Student: A lysine on one helix of the target sits among a cluster of antibody aspartates. The target is chloroplastic 30S ribosomal protein 3 from Mesangiospermae, possibly one domain of it, and the binder is an Fv.

Target sequence: MLVLKFIWMEKNIGIALDQLVPGHGSIPLSPYYFWPRKDAWEELRAKLEEKEWISQKQMIILLNQATDIINLWQQGGGSLSA

Starting design: VH: QVQLQESGPGLVKPSETLSLTCTVSGFSVSKYFLHWVRQAPGKGLEWLGVIDDDGDTYYNTPFTSRLTISVDTSKNQFSLKLSSVTAADTAVYYCARRDVPTLEHWGQGTLVTVSS VL: EIVLTQSPDFQSVTPKEKVTITCRASQSVNNRLHWYQQKPDQSPKLLIKHASTLVSGIPSRFSGSGSGTDFTLTINSLEAEDAATYYCQQLYDAIATFGQGTKLEIK

Modelled complex:
């Protein structure tokens, strides 16, 4: 099962891809990507596309979650030093 | 190179079924969300429906009783059938492939005229 | 069920002027709103994805802004080749919605 992890910081939000293995914890599938220092959404998209076993439906779900969380972070005043 | 091409009859009689095929190259129909969109002459774009990479279909509400979208993986094609057509179904019909986040690859479109 | 309403429906504009087209969603779409250009007898062409990200190869005079329900496409210094119909479109999971379109003509 594929999941996103987040590091919520004042000036950046970090996003990473993990694989949950029930009963065995999680396996990291990517490093953390940091918004807005870089385009974390695009970096995550590229990482997902590298993995041929990840379906388009899974990519859409995960990237929509990333979009929602980045926007929520920005609305909470996360980007104070633009 | 990603390509999509619509094909089918240009003329369909009222009450009959409009049937179109989209032939693709450069990708597998089983790996992408595949959409149909139409445009009546002089009018705007109208989304008809989609088949996802699991074979599940989602149709625009006015078309749920008349529209069928299907995939043929052996021919690398997907299809549209619209039953009980009227003159209001005269349009250019487009097939499109979704990239993330949206519809980036389109066919050239094919005009279907519904007339006696 | 999401409805997208564009304004204006039609605009006749002078070259080199700034053009603004708006799109309003009936409920929040976050930033999952996209802009297309369609010239006569051509397929739609994606201009902007995610409200504000310019697609590679699209001239920098095009820009997009907005989030939630209110979105704007801007053309800074209109060129003759920009005469076309412009559509906003939302796509989140599987279901897409198009706005009714805005036709731009050159005076």
């Amino acid at each position: 099962m594929l999941v996103l992890k987040f590091i919520w910081m004042e000036k950046n939000i970090g996003i990473a891809l993990d694989q949950l293995v029930p009963g065995h914890g999680s396996i990291p599938l990517s490093p953390y990507y940091f918004w807005p220092r870089k385009d974390a959404w695009e970096e995550l998209r590229a990482k997902l596309e590298e993995k041929e076993w990840i379906s388009q439906k899974q990519m859409i779900i995960l990237l929509n979650q990333a979009t929602d969380i980045i926007n929520l972070w920005q609305q909470g005043g996360g980007s104070l030093s633009a | 190179q990603v390509q999509l091409q619509e094909s089918g009859p240009g003329l369909v009689k009222p009450s009959e079924t409009l049937s179109l095929t989209c032939t693709v190259s450069g990708f597998s129909v089983s790996k992408y969300f595949l959409h149909w969109v139409r445009q009546a002459p002089g009018k705007g774009l109208e989304w008809l429906g989609v088949i996802d990479d699991d074979g599940d279909t989602y149709y625009n509400t006015p078309f749920t009783s008349r529209l069928t979208i299907s995939v043929d993986t052996s021919k690398n094609q997907f299809s549209l059938k619209l039953s009980s057509v009227t003159a209001a179904d005269t349009a250019v019909y487009y097939c499109a492939r979704r990239d993330v986040p949206t519809l980036e690859h389109w066919g050239q479109g094919t005009l279907v005229t519904v007339s006696s | 069920e999401i409805v997208l309403t564009q304004s204006p429906d039609f605009q006749s504009v002078t070259p080199k002027e700034k053009v603004t087209i708006t799109c309003r969603a009936s409920q929040s779409v976050n930033n999952r709103l996209h802009w297309y250009q369609q010239k006569p007898d051509q397929s739609p062409k994606l201009l902007i994805k995610h409200a504000s990200t310019l697609v590679s190869g699209i001239p920098s005079r095009f820009s997009g802004s907005g989030s939630g329900t209110d979105f704007t496409l801007t053309i800074n210094s209109l060129e003759a080749e920009d005469a076309a119909t412009y559509y906003c479109q939302q796509l989140y999971d599987a279901i897409a919605t198009f706005g009714q379109g805005t036709k731009l003509e050159i005076k």

How do they meet?

Tutor: The structures and binding effects here, however plausible, are predictions rather than measurements. HC and LC mark the binder's heavy and light chains, each numbered sequentially; unprefixed residues are the target's.

Your lysine, K57, forms salt bridges with HC D52, HC D54 and HC D56 in CDR-H2. CDR-H1 rests against Q56, CDR-H3 reaches the hydrophobic W41, I60 and L63, and the light chain meets the polar N64, D68 and N71. This design is our reference until a variant beats it, and each variant is built on the current reference.

Student: Is HC R98L with LC N30R a downgrade?

Tutor: Yes, a large predicted downgrade. In the reference, HC R98 lies against I60 and makes a backbone hydrogen bond to Q56, while LC N30 hydrogen-bonds to D68 and N71. The variant cannot be placed reliably, so its contacts are unknown.

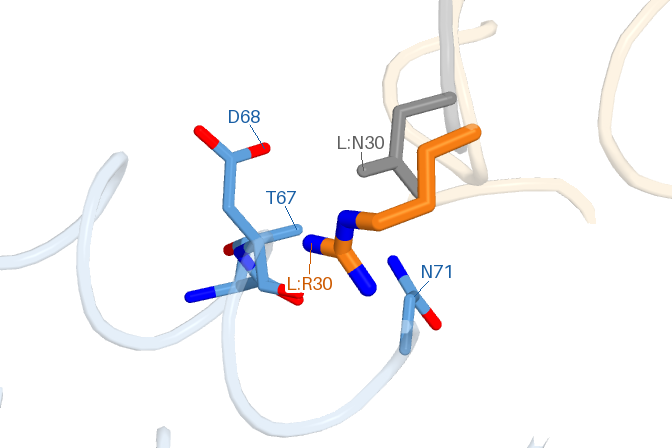
LC N30R overlaid on the earlier pose near D68 and N71, with the old side chain gray, the new orange and target residues blue. Throughout, dashed lines are the polar contacts of just the one model drawn; only those that persist from model to model count as bonds in the text.

Student: Will HC D52E, HC D56Y, LC N31H and LC Y92I bind worse together?

Tutor: Yes, worse, by prediction. HC E52 keeps the salt bridge to K57, but neutral HC Y56 loses its own. LC I92 gives up the tyrosine's packing and backbone hydrogen bond with N64, and LC H31 stays peripheral. Either loss could contribute.

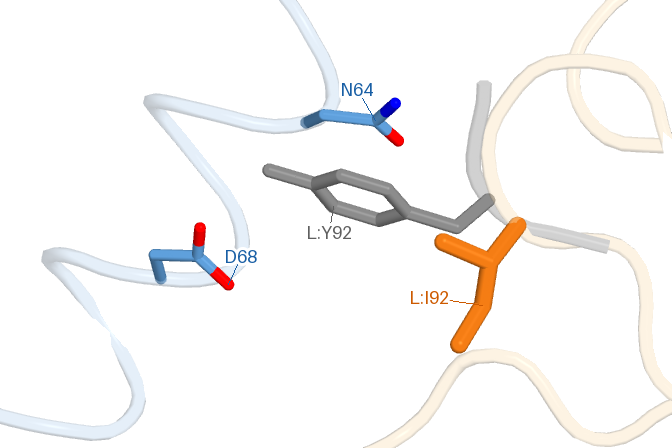
LC Y92I beside N64 and D68.

Student: Where does HC D53Y with HC R98H land relative to the reference?

Tutor: Far below it in the predictions. HC D53 normally hydrogen-bonds to the backbone of Q56 and K57, where a bulky ring may not fit. But HC R98 changes too, and no dependable pose emerges to separate the effects.

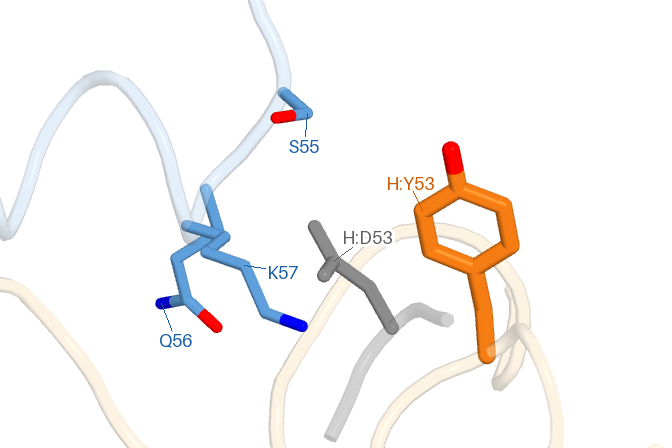
HC D53Y overlaid on the earlier pose near S55, Q56 and K57.

Student: Would HC Y32R, HC D52Y, HC R98Y and HC P101V make binding weaker or stronger?

Tutor: Much weaker is the expectation. These substitutions replace residues touching Q56, K57 and I60, plus a proline grazing W41. The resulting arrangement is too uncertain to single out a cause.

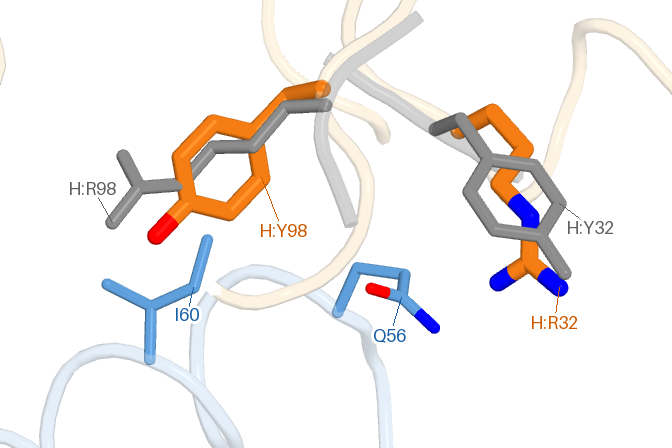
HC R98Y and HC Y32R with Q56 and I60.

Student: What is the impact of HC V100N with LC Y92D?

Tutor: Predicted binding strength increases, making this the new reference. HC N100 trades the valine's W41 packing for a hydrogen bond to Q56, as its amide allows, and still touches L63. LC D92 only brushes I60 and N64, losing the tyrosine's hold.

Elsewhere, LC K49 gains a salt bridge with E42, while some heavy-chain hydrogen bonds to Q56 and K57 disappear. With such mixed changes, neither substitution earns the credit alone.

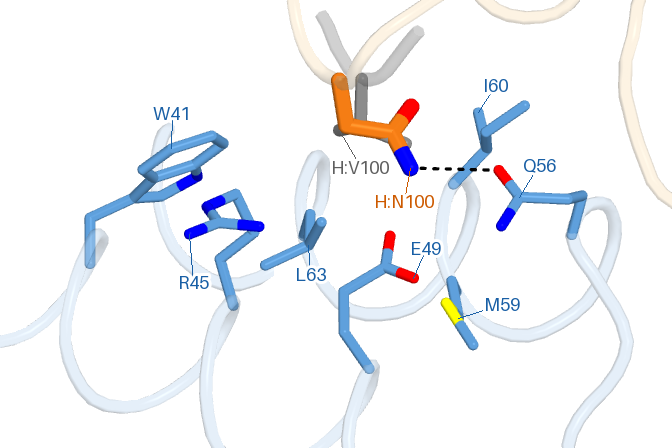
HC V100N among W41, Q56 and L63.

Student: What happens to binding with HC F33Y and LC D92Y?

Tutor: It is predicted to stay about level, so the reference stands. The restored LC Y92 rests on N64, and LC R32 gains contact with T67. HC Y33 keeps Q56 and I60 but loses K57, so gains and losses may cancel.

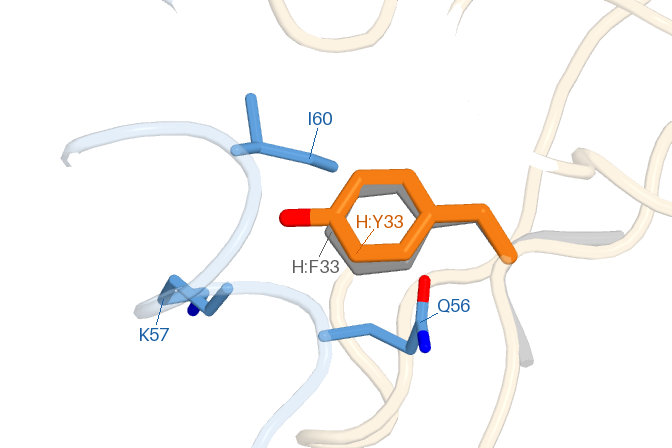
HC F33Y beside Q56, K57 and I60.

Student: Should LC R32H with LC D92Y count as a downgrade?

Tutor: No, a predicted upgrade, and both carry forward. In CDR-L1, LC H32 replaces the arginine's D68 salt bridge with a hydrogen bond and lies against N64 and T67. LC Y92 recovers its packing and backbone hydrogen bond with N64. LC H50 gains a hydrogen bond to T67, while LC D93 loses one to N64.

The compact histidine may suit this polar helix face, though the previous variant also changes HC F33, so comparing them does not isolate it.

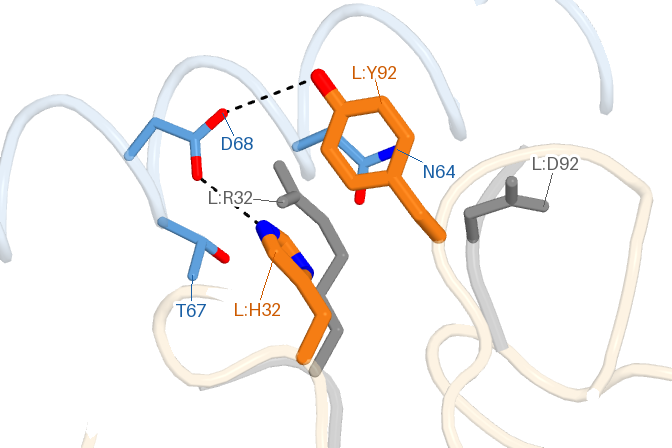
LC R32H and LC D92Y with N64, T67 and D68.

Student: Is HC D54S with HC P101E going to bind worse?

Tutor: Yes, far worse in the modelling, with no trustworthy pose. Serine cannot keep HC D54's salt bridge to K57, and glutamate puts a charge where HC P101 rests on W41. Either could be costly.

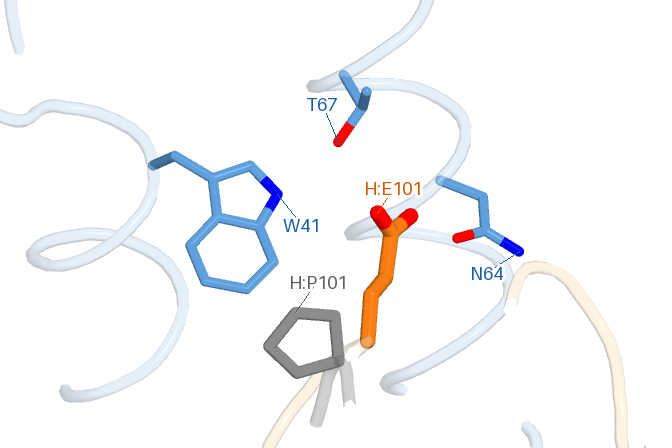
HC P101E near W41, N64 and T67.

Student: Where does the combination of HC F33Y, HC N100E, LC N31G and LC D93M land?

Tutor: Above the reference, by prediction, and it takes over. HC Y33 keeps the ring's packing and adds a backbone hydrogen bond to Q56. HC E100 loses the asparagine's Q56 bond, but its longer side chain lies along W41, R45, I60 and L63. LC M93 settles against I60 and I61, which the aspartate hardly engages; a flexible nonpolar side chain plausibly suits those isoleucines.

LC G31 remains marginal, and HC D56 loses its K57 salt bridge. The gain belongs to the set as a whole.

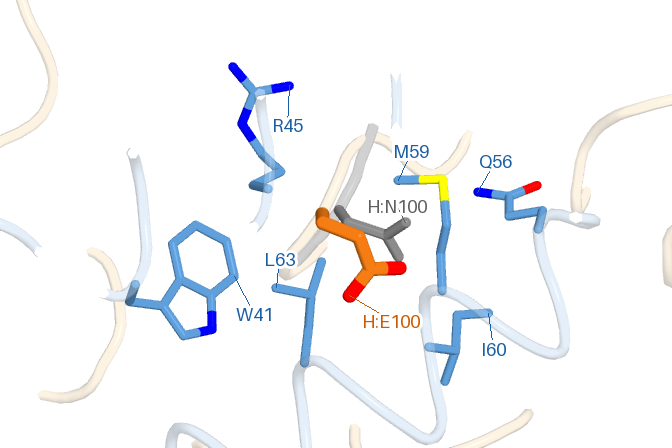
HC N100E among W41, R45, I60 and L63.

Student: Weaker or stronger with HC D54E, HC G55E, HC P101T and LC H32R?

Tutor: Much weaker, the predictions suggest. The substitutions affect partners of K57, W41 and D68, and remove a glycine that has no stable contact but may help CDR-H2 turn. Without a credible pose, the cause stays open.

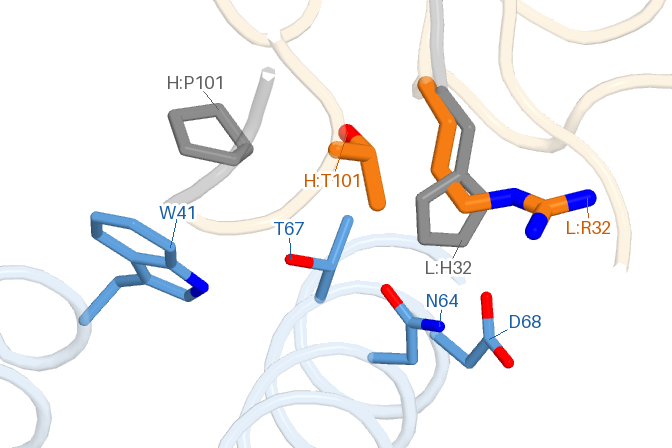
LC H32R and HC P101T overlaid on the earlier pose near W41, N64, T67 and D68.

Student: How do HC D52Y and HC E100M affect binding strength?

Tutor: Computed strength decreases sharply, and the antibody shifts. HC Y52 loses the K57 salt bridge, while HC M100 now touches W35, W41, T67 and I70, with a backbone hydrogen bond to N71. HC Y33 and HC D53 lose their bonds to Q56. The new contacts apparently cannot replace the old anchoring.

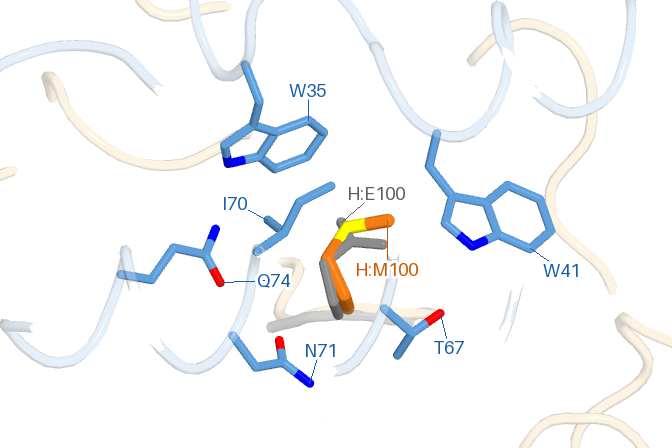
HC E100M near W35, W41, I70 and N71, with the old binder overlaid on the new pose.

Student: What happens with HC D53N, LC G31N, LC H32R and LC I95V?

Tutor: Predicted binding goes down steeply. HC N53 keeps the bond to K57's backbone but loses Q56's. LC R32 bonds to N64 and forms a salt bridge with D68, yet LC H50 loses T67 and LC N30 loses its backbone bond to N71. LC N31 and LC V95 make little or no contact. Since HC D56 also regains K57, the contacts do not fully explain so large a fall.

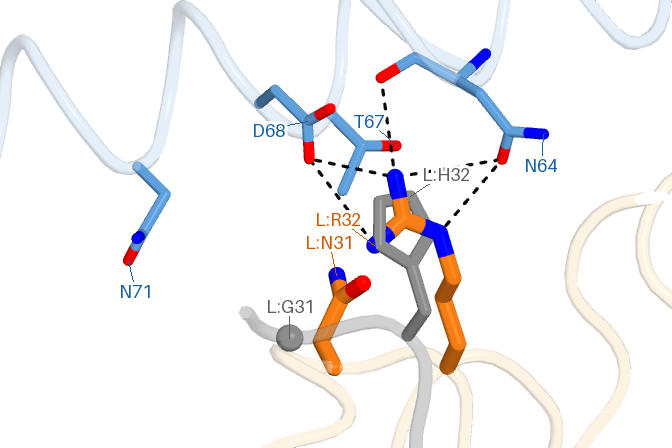
LC H32R and LC G31N with N64, T67, D68 and N71.

Student: Is the variant with HC K31A, HC Y32F, HC R98S and LC G31F a step down?

Tutor: Yes, a long step down in the predictions, leaving no reliable structure. HC K31 and LC G31 only skim the target, whereas HC Y32 and HC R98 engage Q56. Losing the arginine is again a suspect, though a bulky LC F31 might also crowd the helix.

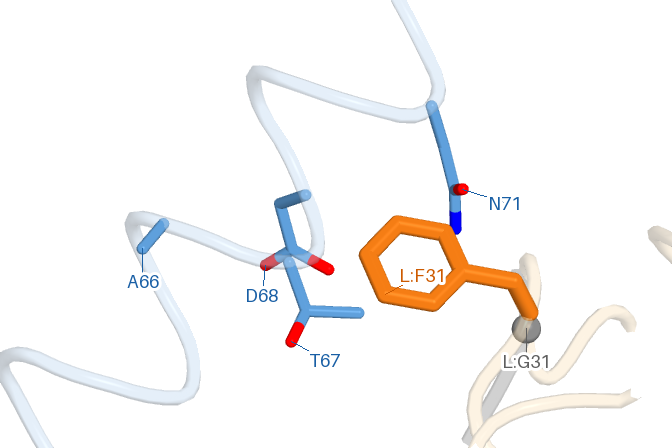
LC G31F overlaid on the earlier pose near T67, D68 and N71.

Student: Will HC D52K with LC M93S bind worse?

Tutor: Yes, it is expected to bind far worse. Its placement is unresolved, but chemistry suggests reasons: HC K52 puts a positive charge beside K57, and small, polar LC S93 is a poor replacement for methionine against I60 and I61.

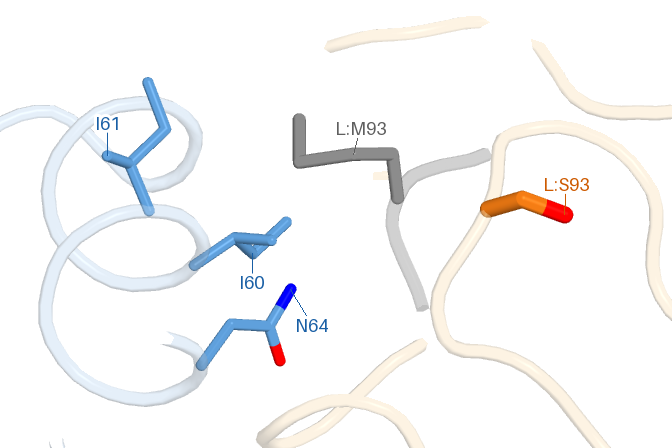
LC M93S overlaid on the earlier pose near I60, I61 and N64.

Student: Where does HC P101L with LC N30K stand?

Tutor: Far below the reference, as modelled, and without a convincing pose. Leucine is nonpolar but lacks the backbone constraint of the proline on W41. Lysine might seem suited to D68, yet may not reproduce LC N30's hydrogen bonding to D68 and N71.

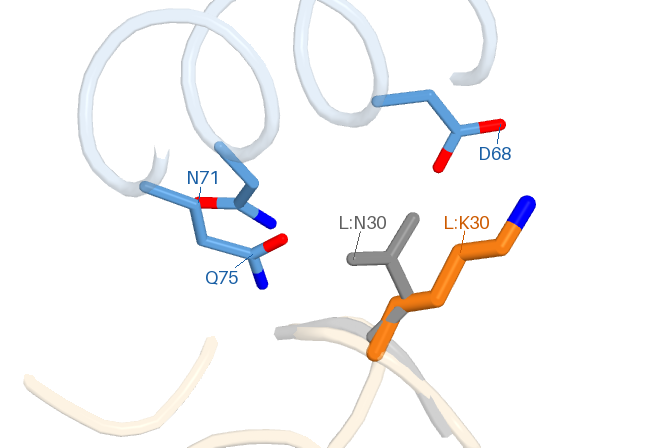
LC N30K beside D68, N71 and Q75.

Student: Would HC D53Y with LC T53A be weaker or stronger?

Tutor: Much weaker, by prediction, with the binding geometry unclear. LC T53 only grazes D39, so losing HC D53's bonds to the Q56 and K57 backbone seems the likelier cause.

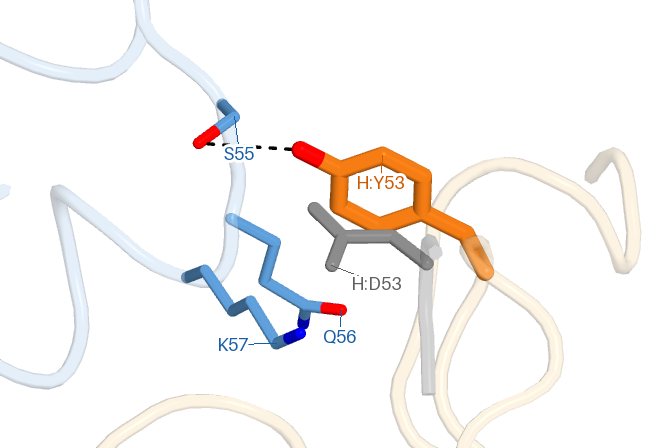
HC D53Y beside S55, Q56 and K57.

Student: What is the effect of HC P101W with LC G31S?

Tutor: Expected binding strength decreases greatly. LC G31 scarcely reaches N71, while HC P101 sits against W41. Tryptophan could crowd that spot or reshape the loop, but the pose is too doubtful to tell.

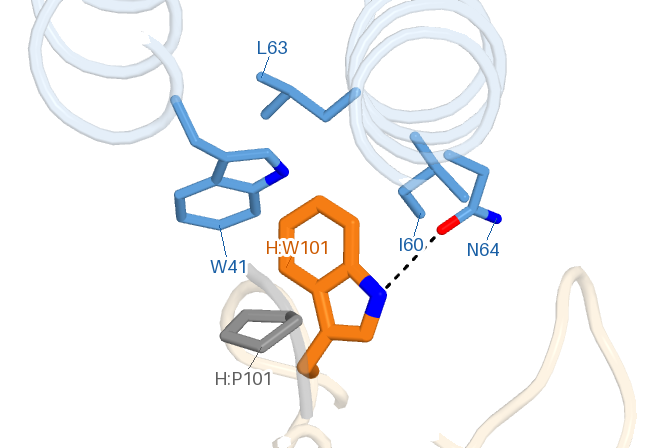
HC P101W among W41, I60, L63 and N64.

Student: What becomes of binding with HC Y33F and HC D53Y?

Tutor: It drops heavily in the predictions, and no clear pose survives. HC Y33 contacts Q56, K57 and I60, but so does phenylalanine in earlier references. That points toward HC D53Y and its lost carboxylate, without proving it.

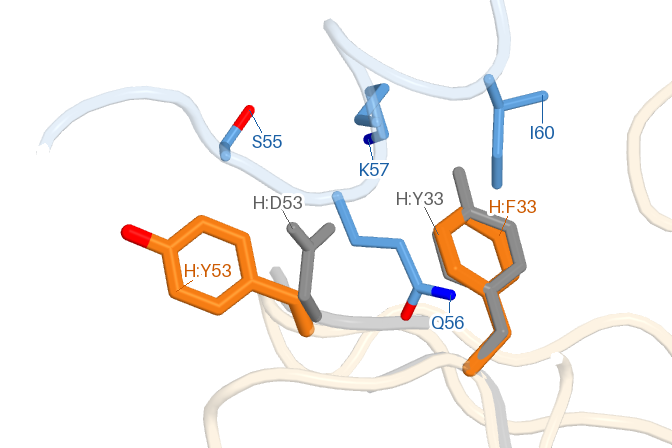
HC Y33F and HC D53Y overlaid on the earlier pose near Q56, K57 and I60.

Student: Which design is best overall?

Tutor: The one carrying HC F33Y, HC V100E, LC N31G, LC R32H and LC D93M relative to the start. It is predicted to bind far better, with a confidently modelled interface.

Final design: VH: QVQLQESGPGLVKPSETLSLTCTVSGFSVSKYYLHWVRQAPGKGLEWLGVIDDDGDTYYNTPFTSRLTISVDTSKNQFSLKLSSVTAADTAVYYCARRDEPTLEHWGQGTLVTVSS VL: EIVLTQSPDFQSVTPKEKVTITCRASQSVNGHLHWYQQKPDQSPKLLIKHASTLVSGIPSRFSGSGSGTDFTLTINSLEAEDAATYYCQQLYMAIATFGQGTKLEIK

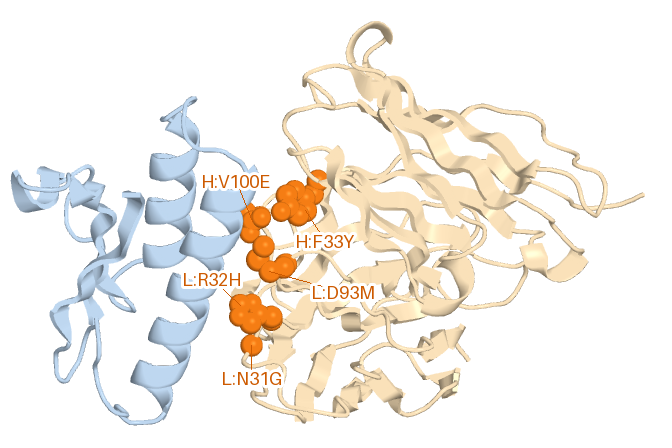
The final complex, with the target pale blue, the binder pale orange and side chains that differ from the start as orange spheres.

Student: So what does this target want from a binder?

Tutor: The predictions favor aspartates around K57: HC D52 and HC D54 for its charge, and HC D53 for the backbone there. They favor aromatic HC Y32 and HC Y33, together with HC R98, against Q56. On the hydrophobic patch, they favor long side chains at HC E100 and LC M93, with compact HC P101 on W41. Along N64, T67, D68 and N71, they favor the hydrogen-bonding amide and rings of LC N30, LC H32, LC H50 and LC Y92, while LC K49 pairs with E42.

They argue against positive charge or aromatic bulk in place of HC D52, against replacing HC D53, HC R98 or HC P101, and against returning LC H32 to arginine just for a salt bridge. Every variant combines substitutions, so these preferences for individual positions remain inferences.